Interviewer: The target is glutaredoxin, with this sequence: MFRIYGKEGCGSCQKLIMVMELLGKEYDYLILGDDFTEDEFEEKFPNKTLLPQVEYDGKYIGNGNETVQYLKEHRIF

The starting binder is a nanobody of 113 residues: QVQLQESGGGLVQPGGSLRLSCAASGTITSNHGMGWYRQAPGKERELVASIYGSGSTKYAESVEGRFTISRDNVKNTLYLQMNSLKPEDTAMYYCRDRVYYSWGQGTQVTVSS

Computed backbone of the complex, before any changes:
């Protein structure tokens, strides 16, 4: 299960979501403020300042661009 | 694009129940996170309940155990079952699409003795 950590107004977040929808991938989209705090984000993703940040089954995948690359490498794309 | 229309609000006595509905039109998949928000007079809009693509749910502490969010992906409809209502639950209730950030027009819930 993909978990996508983003925020409202995040263009890279929207681009990733569009890619996930096109590939028919299941995901949970979490929004800063609504679903997690800045402190929770820093604890989970130390020294990461970009959005989105993505996990798959609890394992860190990367930011939006890195996640697209991950999908390509696993022949999902 | 997603368009949202809430319904099911009304006047209810404390301890009563209401079920809100949010009809979604446009492209909605099971992956779309949806949420219910509320705004009481003079207060900021707050998240009440969320449902995610996985079907996992999250609730504001003030409503946990009393409210249940659910959805019917066949009907493209989001629900909020509100039980044990209190005067503090009085607010305009909005559904929201969490992918495109669209809002509905809202439905008023008034809990008054």
């Amino acid at each position: 299960m993909f978990r996508i950590y983003g925020k409202e107004g995040c263009g890279s977040c929207q681009k990733l979501i569009m890619v996930m929808e096109l590939l028919g991938k299941e995901y949970d989209y979490l929004i800063l403020g609504d679903d997690f705090t800045e402190d929770e984000f820093e604890e989970k993703f130390p020294n990461k300042t970009l959005l989105p940040q993505v996990e798959y089954d609890g394992k860190y995948i990367g930011n939006g661009n890195e996640t697209v690359q991950y999908l390509k490498e696993h022949r999902i794309f | 694009q997603v368009q949202l229309q809430e319904s099911g609000g009304g006047l209810v006595q404390p301890g009563g129940s209401l079920r809100l509905s949010c009809a979604a039109s446009g492209t909605i998949t099971s992956n779309h996170g949806m949420g219910w928000y509320r705004q009481a007079p003079g207060k900021e809009r707050e998240l009440v309940a969320s449902i995610y693509g996985s079907g996992s749910t999250k609730y504001a502490e003030s409503v946990e155990g009393r409210f249940t969010i659910s959805r019917d992906n066949v009907k493209n409809t989001l629900y909020l079952q509100m039980n044990s209502l209190k005067p503090e639950d009085t607010a305009m209730y909005y559904c929201r699409d969490r992918v495109y950030y669209s809002w509905g027009q809202g439905t008023q819930v008034t809990v008054s003795s």

Where do they meet?

Designer: All structures and binding outcomes here are computed, not measured. Numbering runs sequentially along each chain, with no antibody scheme. The site centres on the target's strand from Tyr27 to Ile31, flanked by helix residues Ile17 and Glu21 and the acidic loop residues Glu8, Asp34 and Asp35.

The binder's CDR1 meets Glu21, Lys25 and Tyr27, while CDR2 gathers around Asp28 and Asp35. CDR3 reaches Glu8, Gln14, Ile17, Tyr29, Ile31 and both loop aspartates. From the framework, binder Tyr37 and Leu47 rest against target Asp34.

Interviewer: The starting design is the baseline. What do S56K, R96Q and Y101D do to it?

Designer: Predicted affinity decreases, and the binder has no reliable placement. In the baseline, binder Arg96 forms a salt bridge with target Glu8, binder Tyr101 lies against Glu8, Tyr29 and Ile31, and binder Ser56 has no lasting contact. Removing a positive charge and adding a negative one near Glu8 may be unfavorable, though this step cannot separate the edits.

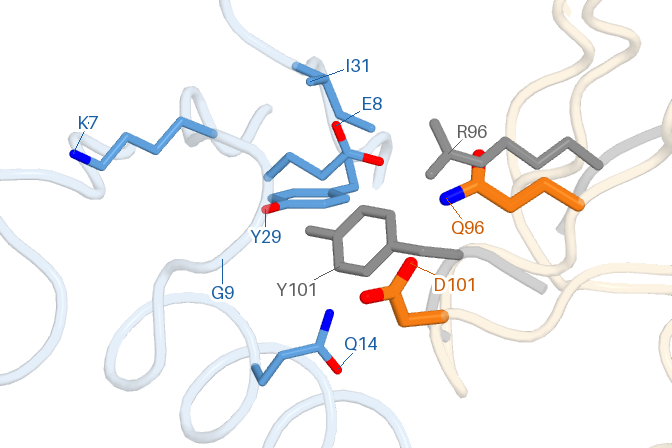
Y101D and R96Q, with old side chains in gray, new ones in orange, and target residues including Glu8, Gln14 and Tyr29 in blue. Dashes in these pictures mark polar contacts in a single prediction; the text goes by what most predictions agree on, which may be fewer bonds.

Interviewer: What about N31H, S54K and S56L?

Designer: Predicted affinity decreases sharply. Binder Asn31 normally hydrogen-bonds to the backbone of target Lys25 and Tyr27, and binder Ser54 holds target Asp28 through both backbone and side chain. Larger residues may not fit these close contacts, but the variant gives no dependable structure to check.

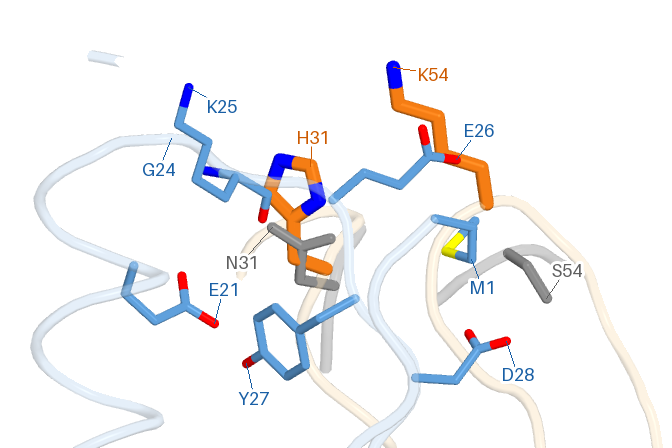
N31H and S54K near target Met1, Lys25, Tyr27 and Asp28.

Interviewer: And Y52F with R96Q?

Designer: Predicted affinity is about the same, so the baseline stays. Binder Phe52 still lies against target Asp28 and Asp35, but lacks the hydroxyl that bonds to Asp35. Binder Gln96 gives up the salt bridge to Glu8, and binder Tyr101 stops packing against Tyr29. These contacts appear dispensable here.

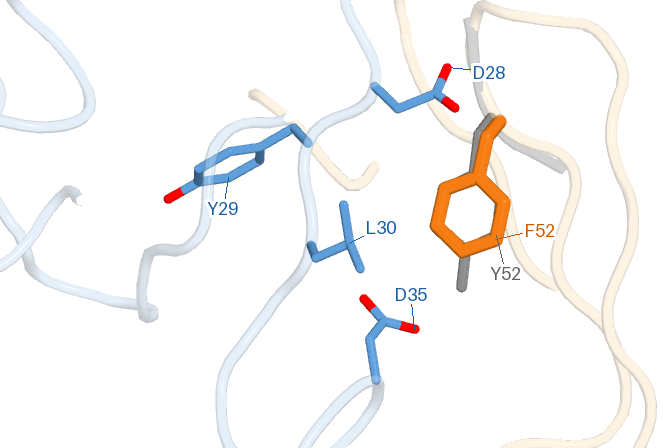
Y52F beside target Asp28, Leu30 and Asp35.

Interviewer: How does G53A fare?

Designer: There is no real change in computed affinity, and the edit is not kept. Binder residue 53 bonds to target Asp28 through its backbone, which alanine does just as glycine does. The added methyl seems to fit without contributing.

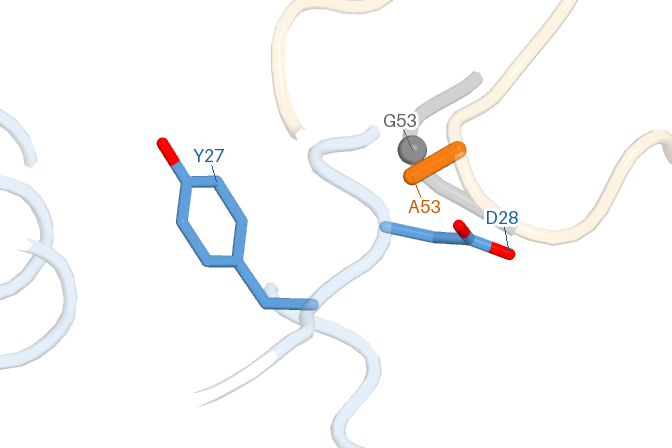
G53A next to target Tyr27 and Asp28.

Interviewer: The next step pairs T29N with S50N. What happens?

Designer: Modelled affinity holds level, and neither edit is retained. Binder Asn29 only grazes target Glu21, where threonine makes a hydrogen bond, but binder His32 picks up a bond to that glutamate. Binder Asn50 gains one to Asp35, and Lys58 one to the backbone of Asp34. Extra hydrogen bonds need not help, perhaps because polar groups give up water to form them.

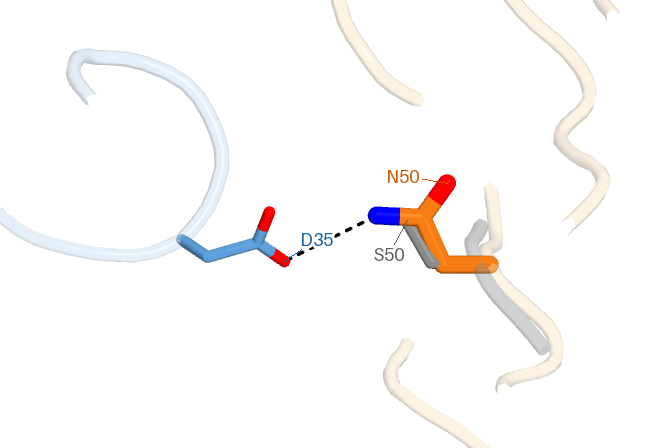
S50N beside target Asp35.

Interviewer: What does G33T do?

Designer: It decreases predicted affinity. Binder Gly33 has no stable contact, whereas threonine hydrogen-bonds to the backbone of target Tyr29. Meanwhile, binder Tyr101 trades its packing against Tyr29 for packing against Gln14. The threonine may unsettle that large ring, but the contacts do not clearly explain the loss.

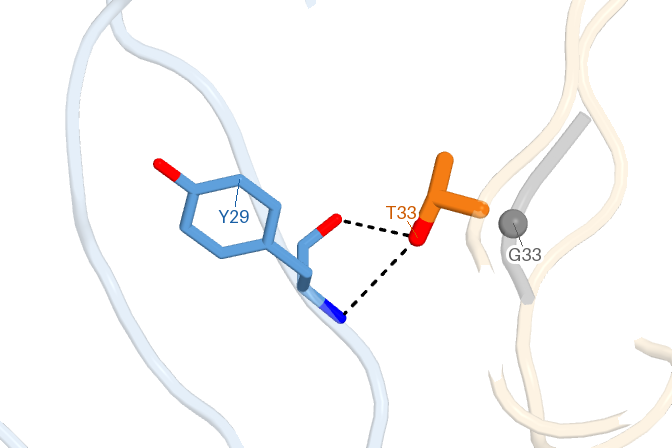
G33T beside target Tyr29.

Interviewer: And Y52K together with S54F?

Designer: A large decrease in affinity is predicted, with no trustworthy bound arrangement. The edits remove the binder's ring lying against target Asp28 and Asp35, along with the serine hydroxyl that bonds to Asp28. Lysine might seem suited to these acids, but any attraction apparently fails to make up for the altered shape of CDR2.

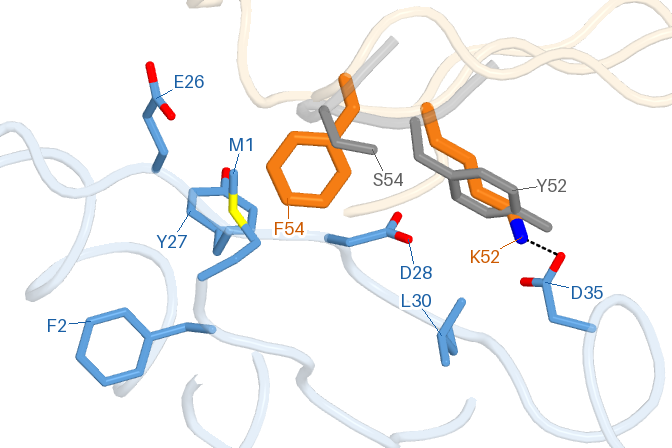
Y52K and S54F near target Met1, Asp28, Leu30 and Asp35.

Interviewer: What comes of H32Y and S54N?

Designer: Predicted affinity decreases steeply, and the binder's position becomes uncertain. Binder His32 only brushes target Glu21 and Tyr27, whereas Ser54 is closely engaged with Met1 and Asp28. Every large loss so far includes an edit at 54, which suggests that even asparagine is a poor substitute, although the new tyrosine could also contribute.

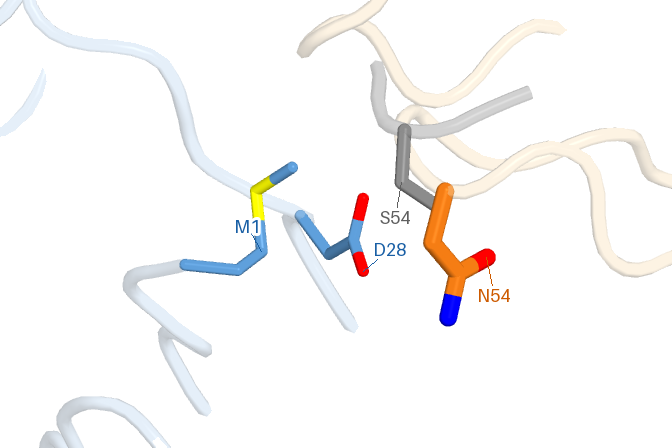
S54N with target Met1 and Asp28.

Interviewer: How about T29R, Y52I and V99A?

Designer: Computed affinity decreases, and no convincing complex emerges. In the baseline, binder Thr29 bonds to target Glu21, Tyr52 covers Asp28 and Asp35, and Val99 touches Ile17. Isoleucine lacks a flat ring and alanine offers less nonpolar surface than valine, so lost packing is plausible, but no single edit can be blamed.

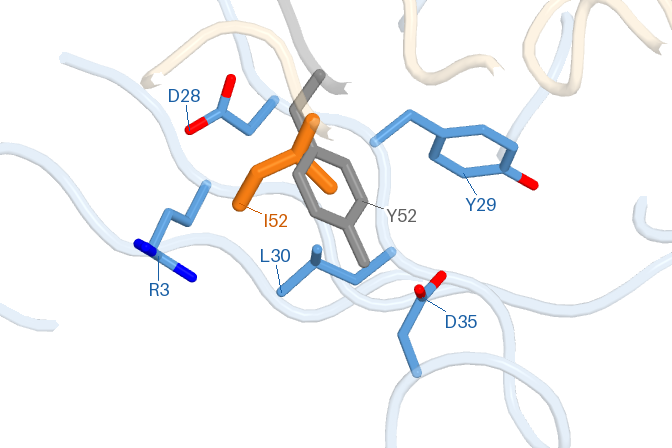
Y52I near target Asp28, Leu30 and Asp35.

Interviewer: What is the effect of K58R?

Designer: Predicted affinity is essentially unchanged, so lysine stays. Binder Arg58 keeps the hydrogen bond to the backbone of target Asp35 and adds some packing there, to no evident benefit.

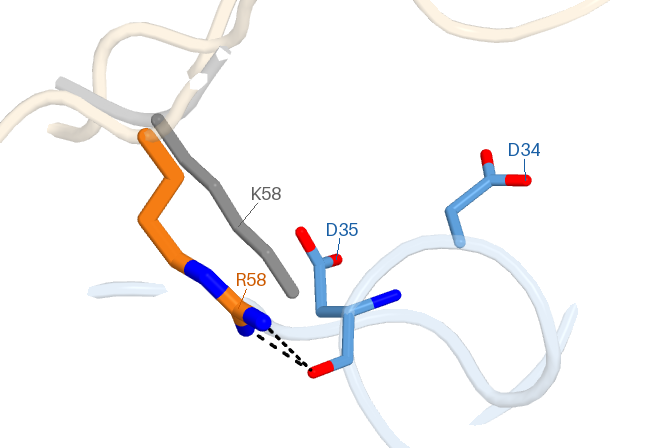
K58R beside target Asp34 and Asp35.

Interviewer: And S50N by itself?

Designer: Expected affinity stays level, leaving the baseline as it is. Like serine, binder Asn50 merely skims target Asp35. The hydrogen bond seen alongside T29N does not recur, so it looks marginal.

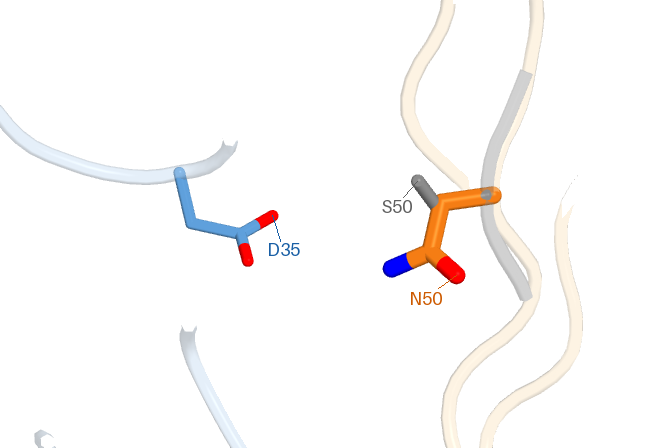
S50N with target Asp35.

Interviewer: What happens with H32R, G53W and Y101F?

Designer: Together they leave predicted affinity about where it is, and none is carried forward. Binder Arg32 gains a salt bridge with target Glu21, and Trp53 leans on Met1 and Glu26 while keeping its backbone bond to Asp28. Binder Phe101 still contacts Glu8 and Ile31 but loses the hydrogen bonds to Lys7, Gln14 and Tyr29. Gains and losses may cancel, or each may matter little.

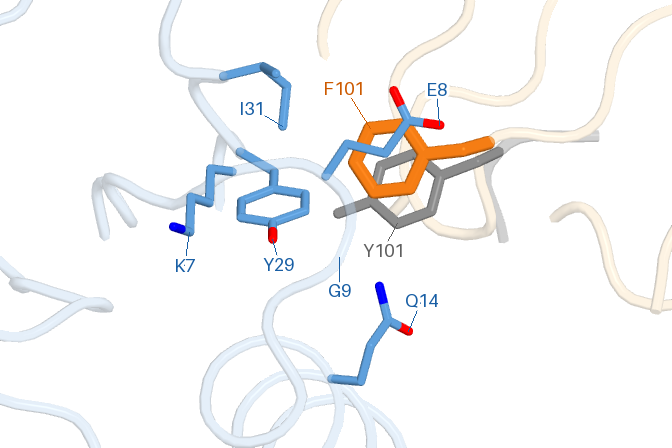
Y101F among target Lys7, Glu8, Gln14, Tyr29 and Ile31.

Interviewer: What does R98K do?

Designer: Predicted affinity increases, and this becomes the baseline. Binder Arg98 forms salt bridges with target Asp34 and Asp35, while lysine pairs with Asp35 alone and still rests on Ile31. Binder Ser50 also gains a hydrogen bond to Asp35. Lysine's smaller charged tip may let the side chains around that aspartate settle more favorably.

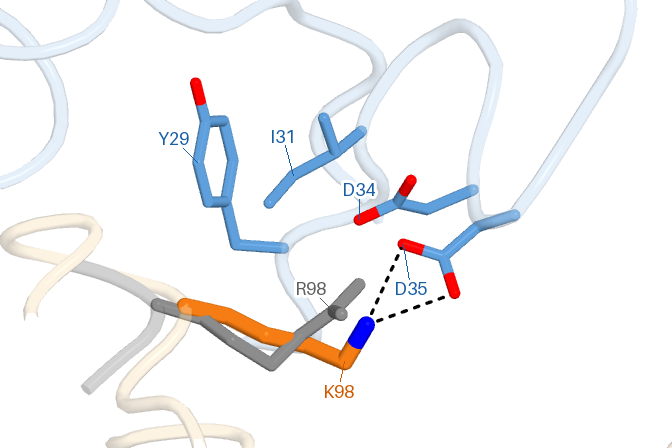
R98K near target Ile31, Asp34 and Asp35.

Interviewer: From there, what about G33T, G53A and Y101R?

Designer: They increase modelled affinity, and all three join the baseline. Binder Thr33 both bonds to the backbone of target Tyr29 and packs against that residue. Ala53 keeps the backbone bond to Asp28, and Arg101 has only glancing contact with Glu8, Gly9 and Gln14.

Elsewhere on the binder, Tyr52 reaches target Leu30, and Lys58 exchanges its bond to Asp35 for packing. Binder Asn31 loses its bond to Tyr27, and Arg96 loses a salt bridge to Asp34 present in the preceding baseline. Since G33T alone is unfavorable in the starting design, context seems to matter. Removing the ring at 101 may give threonine room, although no step isolates that effect.

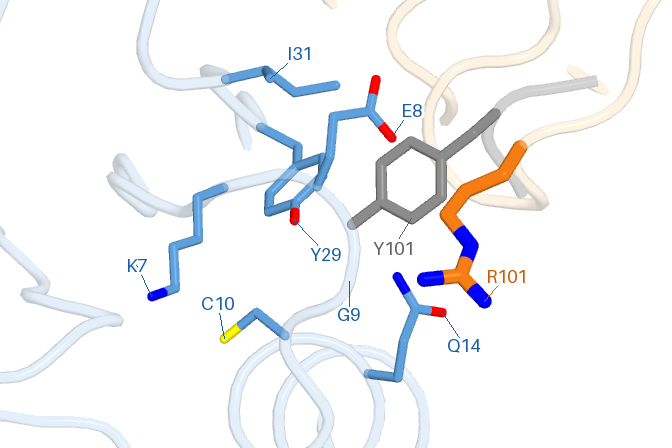
Y101R near target Glu8, Gly9, Gln14 and Tyr29.

Interviewer: How does V99E fare?

Designer: Predicted affinity decreases greatly. In this baseline, binder Val99 sits against target Tyr27 and Tyr29. Glutamate touches both and Ile17 too, but placing a charge among these largely nonpolar side chains is probably costly. Binder Asn31 also loses its bond to Lys25 and its packing against Tyr27, though Arg96 regains the bridge to Asp34.

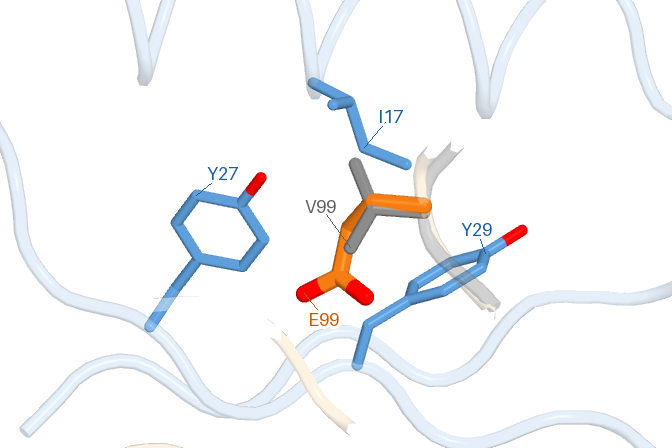
V99E among target Ile17, Tyr27 and Tyr29.

Interviewer: And H32R with K98N?

Designer: The result is a large decrease in computed affinity, without a credible binding geometry. Binder His32 has little contact to lose, but Lys98 supplies a charge for target Asp35 and a long chain for Ile31, and asparagine offers neither. H32R appears earlier in a neutral combination, so K98N is the likelier cause.

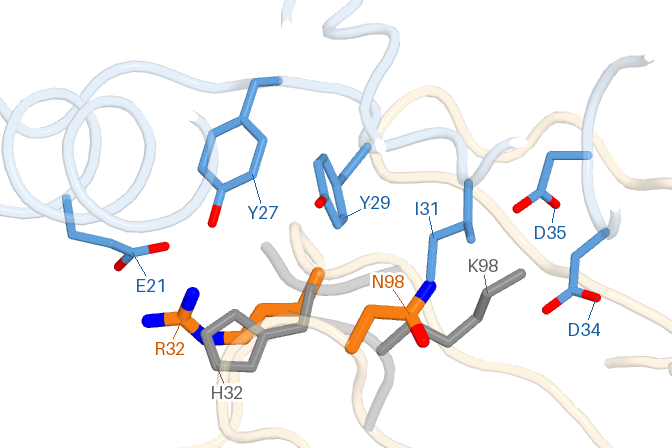
K98N and H32R, laid onto the earlier design's pose, near target Glu21, Tyr27, Ile31 and Asp35.

Interviewer: What follows from K58L and R101N?

Designer: An increase in predicted affinity, so both enter the baseline. Binder Leu58 lies against target Asp35 as lysine does, and Asn101 scarcely reaches Glu8. The gains appear elsewhere: binder Asn31 packs against Glu26, and Arg96 bridges to Asp34. Removing two positive side chains that form no salt bridge with the target may help the others settle, but their separate effects are unknown.

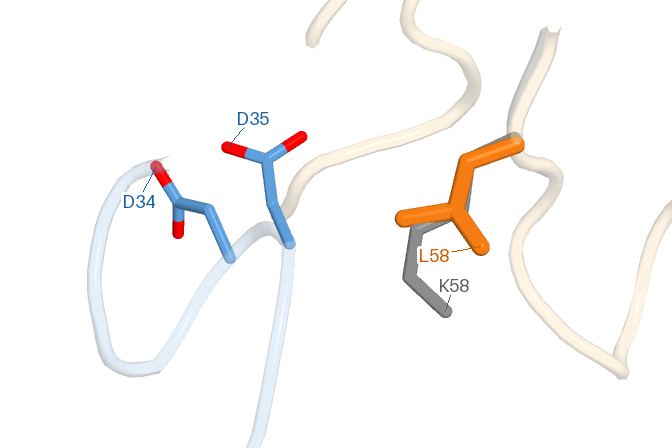
K58L beside target Asp34 and Asp35.

Interviewer: What about N31K, R96V and V99Y?

Designer: Expected affinity decreases sharply, and the complex cannot be placed with confidence. The edits replace binder Asn31, which bonds to the backbone of target Lys25 and Tyr27, and remove the charge paired with Glu8 and Asp34. They also put a bulky ring where valine meets Tyr27. Any of these could contribute.

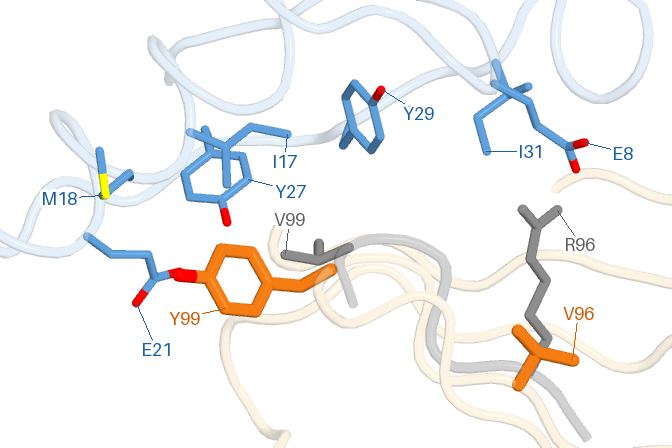
V99Y and R96V near target Glu8, Ile17, Tyr27 and Tyr29.

Interviewer: And S54P?

Designer: It brings a large decrease in predicted affinity, with no well-defined bound structure. Binder Ser54 touches target Met1 and bonds to Asp28 through backbone and side chain. Proline has neither a backbone NH nor a hydroxyl, and it restricts the loop's shape, so it probably breaks that grip.

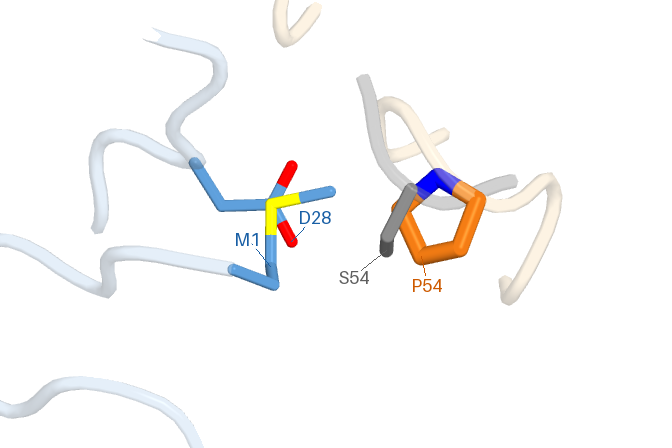
S54P with target Met1 and Asp28.

Interviewer: Which design comes out best overall?

Designer: The one carrying G33T, G53A, K58L, R98K and Y101N relative to the start. Its predicted affinity is far higher, and its interface is modelled with confidence. Its sequence is: QVQLQESGGGLVQPGGSLRLSCAASGTITSNHTMGWYRQAPGKERELVASIYASGSTLYAESVEGRFTISRDNVKNTLYLQMNSLKPEDTAMYYCRDKVYNSWGQGTQVTVSS

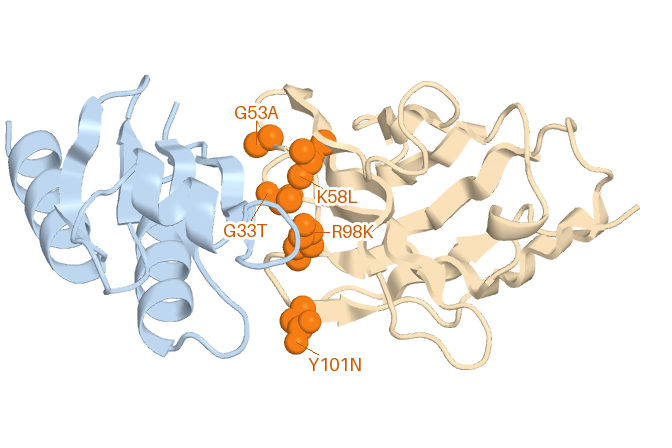
The final complex, with the target pale blue, the binder pale orange, and side chains that differ from the start as orange spheres.

Interviewer: So what does this target want from a binder?

Designer: Along the target's strand, the predictions favor compact polar side chains. Binder Ser54 at target Asp28 is the clearest case: every variant replacing it fares far worse, although only proline is tested alone. Binder Asn31 and Thr33 bond to the target's backbone, but the evidence for Asn31 comes from combined edits, and Thr33 depends on context.

Around target Asp34 and Asp35, they favor lysine at binder position 98 and apparently an aromatic ring at 52, with binder Tyr37, Leu47, Ser50 and Leu58 completing the patch. Binder Arg96 pairs with Glu8 and Asp34, though it seems replaceable in the starting design. Beside target Tyr27, a modest nonpolar residue such as Val99 is preferred, while position 101 needs little contact.

The predictions argue against bulk or proline at 54, a negative charge at 99 and, less directly, losing the positive charge at 98. Acidic as this site is, they favor a well-placed positive charge over simply adding more.